A leucine on the surface of the target, a HEAT repeat domain-containing protein from Enterobacteriaceae, is the meeting point for hydrophobic side chains from a 63-residue minibinder. None of the binders here has been made or tested; their structures and binding effects are all predictions.

The target sequence is: MNDAKSIINKYRSMSDSEKIEYLRGFNSSLDLMLANFLVDIVKDKSEDELLRIEAVKILGLYRGEYNDELIKKELLKLIVDEDDDEDLKVYIINAFSLMNISESDIDFFLSVIRGEYYILVKEAAFSLLVYHKNSTPAHNALNELLNDETFGKSAKRELNL

The starting binder is: MRRRERAARRAGLTEEEAIAEVARILRERGFANYRLLARIVVSFLLPDDEVEEIVEAVERRLR

Predicted complex (target, then binder):
Amino acid sequence: MNDAKSIINKYRSMSDSEKIEYLRGFNSSLDLMLANFLVDIVKDKSEDELLRIEAVKILGLYRGEYNDELIKKELLKLIVDEDDDEDLKVYIINAFSLMNISESDIDFFLSVIRGEYYILVKEAAFSLLVYHKNSTPAHNALNELLNDETFGKSAKRELNL
Amino acid sequence: MRRRERAARRAGLTEEEAIAEVARILRERGFANYRLLARIVVSFLLPDDEVEEIVEAVERRLR
């Protein structure tokens, strides 16, 4: 029996090294309680960065049958937070790429590409558009980037122009 | 060291199990661009030095 409450209680009793190994062994589809628990780990700036990253990986890899809009909303807040780790933001965007992507999500990532973000964060956001380019919003976003100094050549290639 | 820890192999996965798990995740999501998304999934499961080989193996399995 691996219900969410048992998993959460066991995790909380562990040392940090035990927690890392426990999260790395996780391979079951998430329910909403576990997904929210993992979001709490990702949001906690006092947590070990490796634990925050492992929680992000699980949220992407093992997304369950819940509505992920609230989870995505919390993750987007972390991307815009100037105080959060830049490597974590890259992992968040990569995990986000494995989720259901809406037009508003595309608009957000286009704003990241055009905004004041670290280049590796911008590169992750650009890759998200490429992964989803068969959707109309992502295709349109790539078209808007054709004259971008950093991403224009890559956008042209991905659009076969 | 820190970079290696971030990319460490997730416990309990042999190479064949990792290939199968990646293929399962990609099939469930129905993504059109399997190679790039496979790279993300593999990078979450396995060390960086295994990523390209496993991505190629997954692509063969899904064809």

That leucine is target L98. Together with target L61 and Y131, it offers a largely nonpolar surface to the binder's second helix. Elsewhere, binder R10 and R29 hydrogen-bond to the target's backbone. Each variant is built on the running best, initially the starting binder, and compared with it.

The first variant carries F44→L. Binder F44, on the second helix, lies against target K57, L61, Y91, N94, A95 and L98. Predicted affinity falls sharply, and the edit is dropped. The binder can no longer be placed with confidence, so its new contacts are unknown. Leucine is also hydrophobic, but it probably cannot cover this broad patch as the ring does.

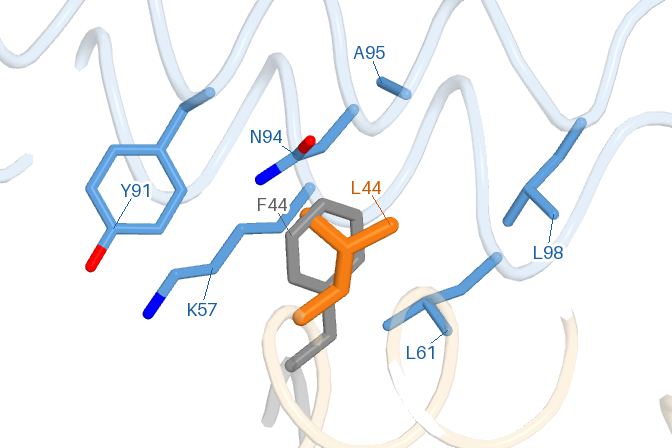
F44→L, with the old side chain in gray, the new one in orange, and target K57, L61, Y91, N94, A95 and L98 in blue. In every panel, a dashed line is a polar contact in that particular model; some don't hold up in repeat predictions, and the text doesn't count them.

Next come A8→L, F31→M and F44→I. Binder A8 grazes target R24, F31 rests on target L98 and H132, and F44 fills the patch just described. The set is expected to reduce affinity greatly and is discarded. No reliable pose emerges. Losing the ring is a plausible cause, though the other edits may contribute.

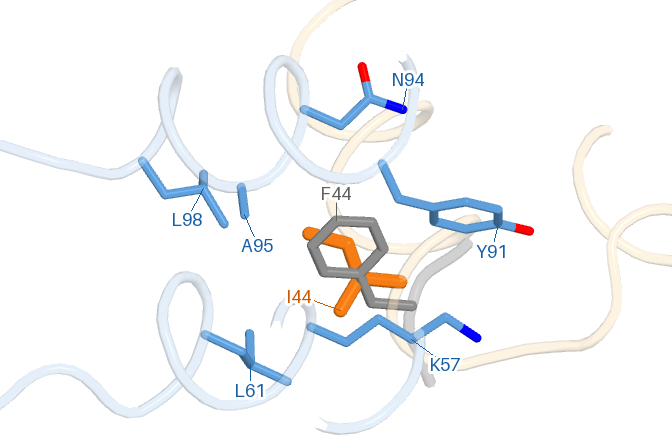
F44→I among target K57, L61, Y91, N94, A95 and L98.

Another variant combines A8→E, E21→W and V41→W. Binder A8 sits by target R24, binder E21 hydrogen-bonds to target Y62, and V41 nestles against target L61 and L98. A steep fall in predicted affinity leaves the running best unchanged. The binding position is uncertain. Tryptophan may be too bulky for the valine's space, and removing the glutamate may cost a hydrogen bond.

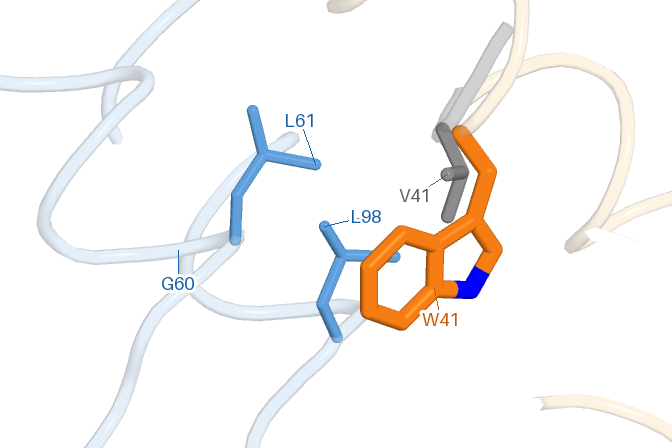
V41→W beside target G60, L61 and L98.

A7→S changes a binder loop residue with no lasting target contact. Predicted affinity rises, and this becomes the running best. S7 brushes target K57 and Y91, while binder R6 gains packing against Y91. The serine's own contacts are so light that it may act by settling the loop.

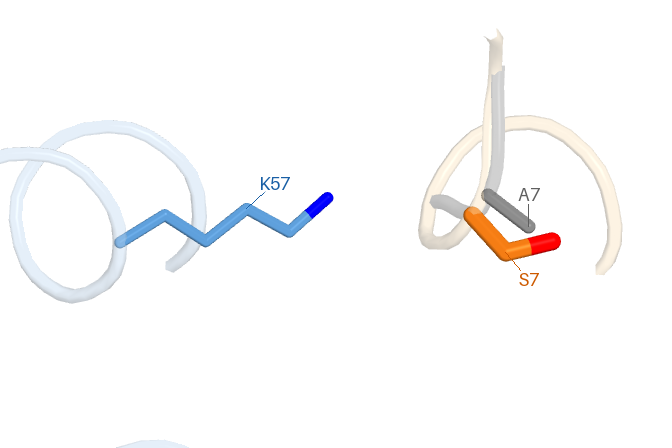
A7→S near target K57.

E5→D, R6→E and I40→M are tried together. Binder E5 makes a backbone hydrogen bond to target R24 and touches L50. Binder R6 forms salt bridges with target E49 and D87 and also contacts I53, K57 and Y91, while binder I40 lies on target N94, L98 and Y131. The variant is expected to reduce affinity severely and is set aside. Neither D5 nor E6 holds a contact, M40 misses target Y131, and binder F44 loses target L98. Putting a negative charge beside acidic target residues probably accounts for some of the damage.

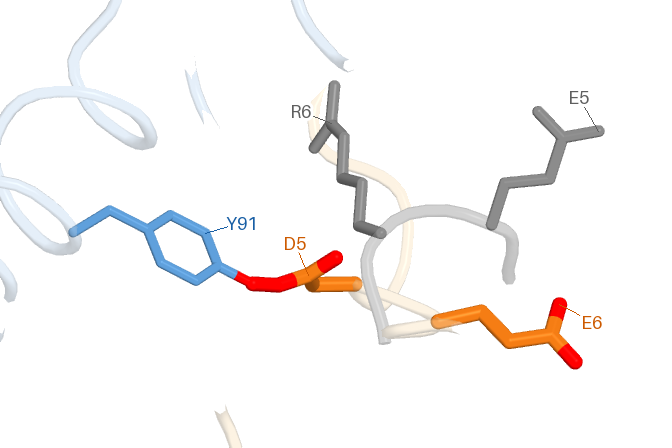
R6→E and E5→D with target Y91, the old binder overlaid on the new pose.

Y34→D replaces a binder loop tyrosine that has no regular partner on the target. Predicted affinity is essentially unchanged, so the edit is not kept. D34 only skims target Y131, and binder L37 loses its contact with target L98.

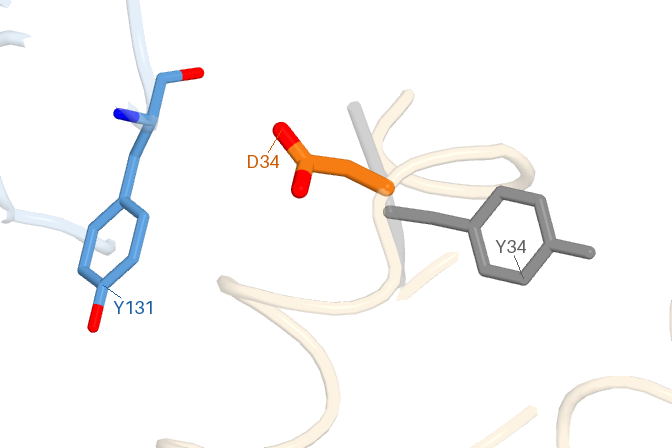
Y34→D near target Y131.

In E5→I, A8→L and L45→V, the first two edits alter the binder loop beside target R24 and L50, and the third shortens a helix residue resting on target L61. Predicted affinity drops a long way, and the running best stands. Without a dependable pose, the loss cannot be traced to any one contact.

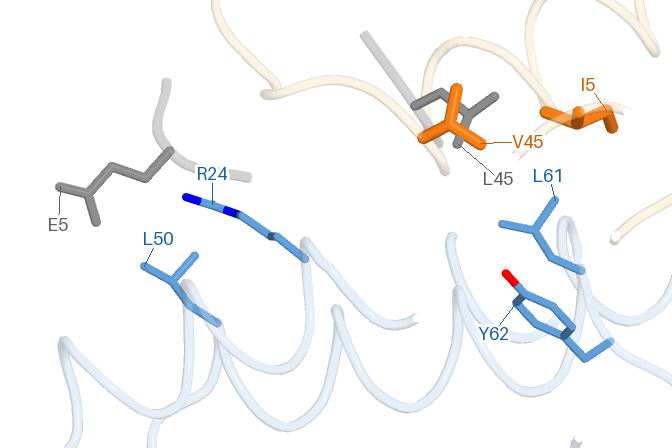
L45→V and E5→I with target R24, L50, L61 and Y62.

Y34→D returns alongside L36→F and L37→I. Binder Y34 has no stable contact, L36 touches target Y131, and L37 meets target S97, L98 and Y131. This combination is expected to enhance affinity, and all three edits are carried forward. D34 now hydrogen-bonds to and packs against target Y131, and F36 spans target S97, S127 and Y131. I37 keeps the leucine's partners, although binder I40 loses Y131. Since D34 alone was neutral, the gain seems to need one or both helix edits, perhaps through a closer fit around the tyrosine.

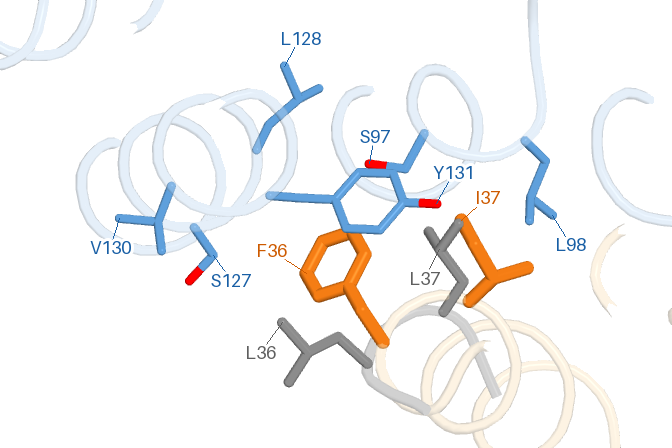
L37→I and L36→F with target S97, L98, S127, L128, V130 and Y131.

A11→G is paired with L46→V. Binder A11 lightly touches target E21 and R24, whereas L46 makes no persistent contact. Predicted affinity rises, and the running best takes both edits. G11 forms a backbone-to-backbone hydrogen bond with target R24, and V46 stays out of the interface. The binder's own R24 gains a hydrogen bond to the backbone of target N27, and binder I25 reaches target L61, while E5 and R6 give up some contacts. Glycine's flexibility may let the loop approach more closely, but neither edit is tested alone.

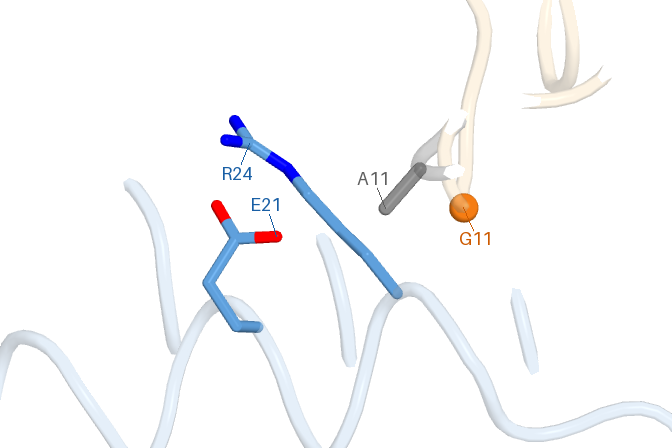
A11→G beside target E21 and R24.

The next variant has R10→V, R29→P and F44→L. Binder R10 hydrogen-bonds to the backbone of target L23, R24 and F26 and forms a salt bridge with E54. Binder R29 bonds to the backbone of target G60, L61 and L98, and F44 occupies its usual patch. A large reduction in affinity is expected, and nothing is kept. The pose is unresolved. Valine and proline cannot supply arginine's side-chain hydrogen bonds, proline may distort the first helix, and F44→L was already costly alone.

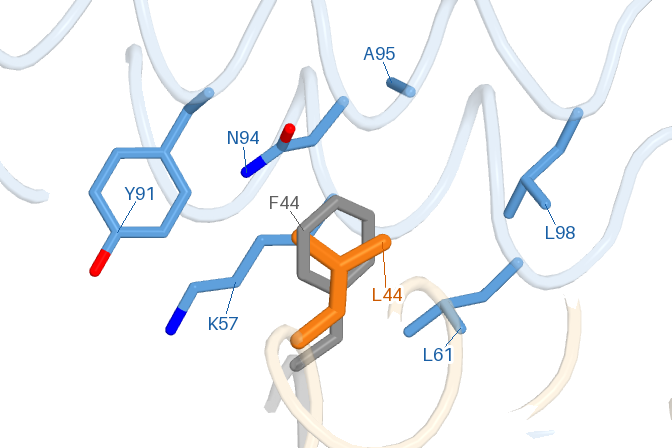
F44→L with target K57, L61, Y91, N94, A95 and L98.

I37→L restores the original residue where binder I37 contacts target L98 and Y131. Predicted affinity falls steeply, so isoleucine stays. The binder adopts a different pose, with L37 touching only Y131. Leucine did reach L98 in an earlier design, which suggests that the preference for isoleucine's branching depends on the surrounding edits.

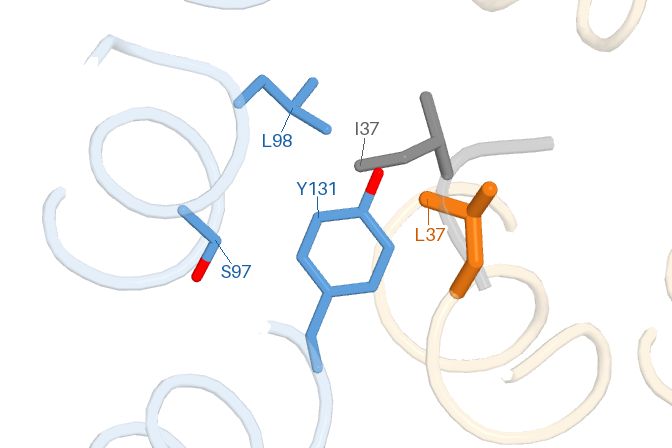
I37→L beside target S97, L98 and Y131.

D34→K and F44→I change the binder's hydrogen-bond partner for target Y131 and its ring in the patch by target Y91 and L98. Together they are expected to reduce affinity greatly, and both are dropped. No trustworthy pose is found. The result fits the other F44 replacements, leaving the cost of the charge reversal unknown.

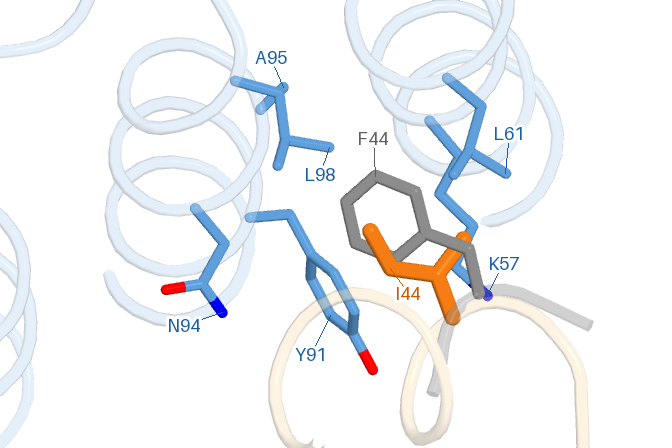
F44→I with target K57, L61, Y91, N94, A95 and L98.

F31→S removes a binder loop ring that by now only grazes target Y131. Predicted affinity holds about level, and the running best keeps F31. S31 makes no consistent contact, and the links from binder R24 to target N27 and from binder I25 to target L61 lapse. Apparently neither this ring nor those links contribute much.

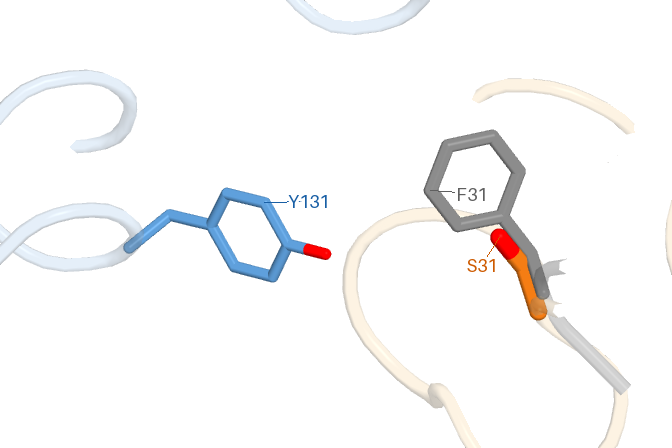
F31→S near target Y131.

R10→E, R24→W and F44→E alter the binder arginine paired with target E54, the arginine bonded to target N27, and the ring against target L61 and L98. The fall in predicted affinity is large, and the variant is rejected. Its placement is too uncertain to show contacts. E10 would likely repel target E54, and E44 would bring charge into a mostly nonpolar patch.

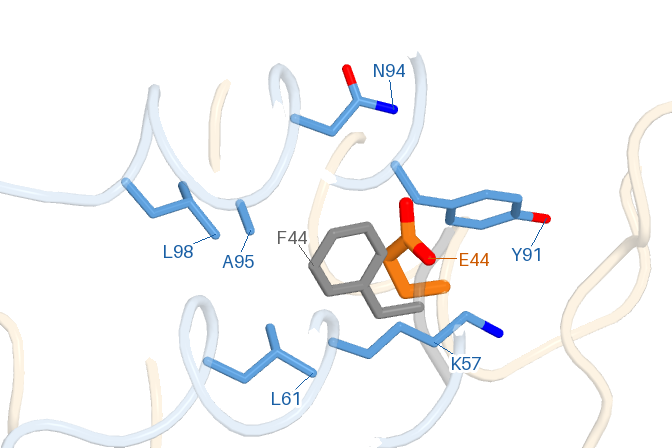
F44→E among target K57, L61, Y91, N94, A95 and L98.

R10→Q and R29→D replace the binder arginines that grip the backbone around target R24 and L61, respectively. Predicted affinity falls, so both arginines remain. Q10 has no lasting contact, and D29 just brushes target L61. Although R29 sits near the like charge of target R63, an acid here does not rescue the pair. The lost hydrogen bonds and salt bridge probably matter more, though each edit's share is unknown.

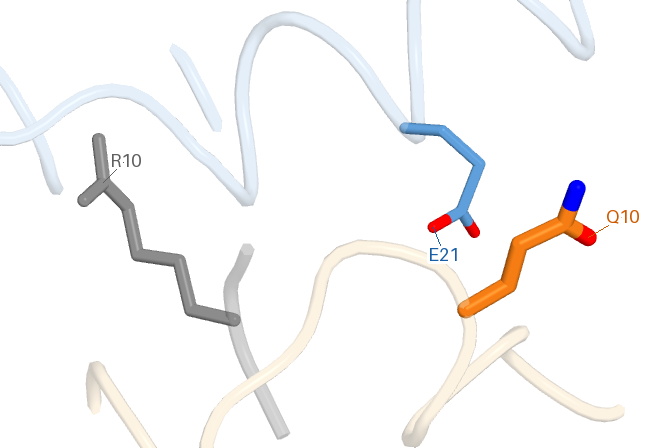
R10→Q near target E21, the old binder overlaid on the new pose.

F36→L reverts the binder ring lying across target S97, S127 and Y131. The edit is expected to reduce affinity and is not adopted. L36 touches only target V130, and the hydrogen bond from binder D34 to Y131 is among the contacts lost. The ring thus seems both to cover more surface and to support its neighbor's bond.

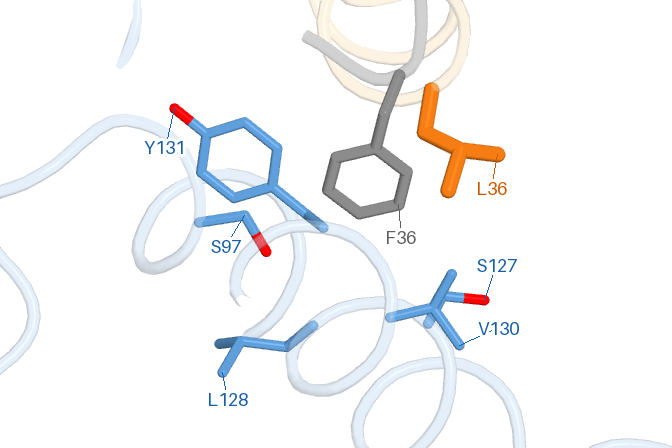
F36→L with target S97, S127, L128, V130 and Y131.

The best design overall carries A7→S, A11→G, Y34→D, L36→F, L37→I and L46→V. Its interface is modelled with confidence, and its predicted affinity is far above that of the starting binder.

Its sequence is: MRRRERSARRGGLTEEEAIAEVARILRERGFANDRFIARIVVSFLVPDDEVEEIVEAVERRLR

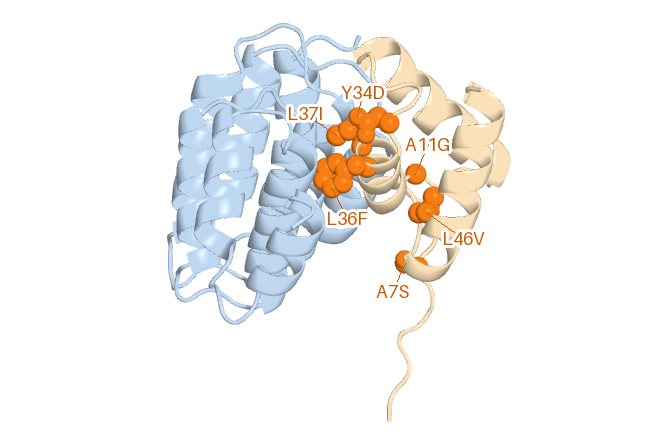
The final complex, with the target in pale blue, the binder in pale orange, and side chains that differ from the start as orange spheres.

Against this target, the predictions favor a helix with closely fitted hydrophobic side chains. The clearest preferences are phenylalanine at binder position 44 for the patch around target L61, Y91 and L98, phenylalanine at 36 against target Y131, and isoleucine at 37 between target L98 and Y131. Binder I40, V41 and L45 complete that face, though none is tested alone.

Around this core, the predictions favor keeping arginines at binder positions 10 and 29 to bond with the target backbone, and serine at 7. Glycine at 11 and aspartate at 34 add hydrogen bonds, but their support comes only from combined edits. The changes to avoid are trading either key ring for an aliphatic side chain, returning position 37 to leucine in this setting and, more tentatively, crowding position 41 or putting acids in place of the interface arginines.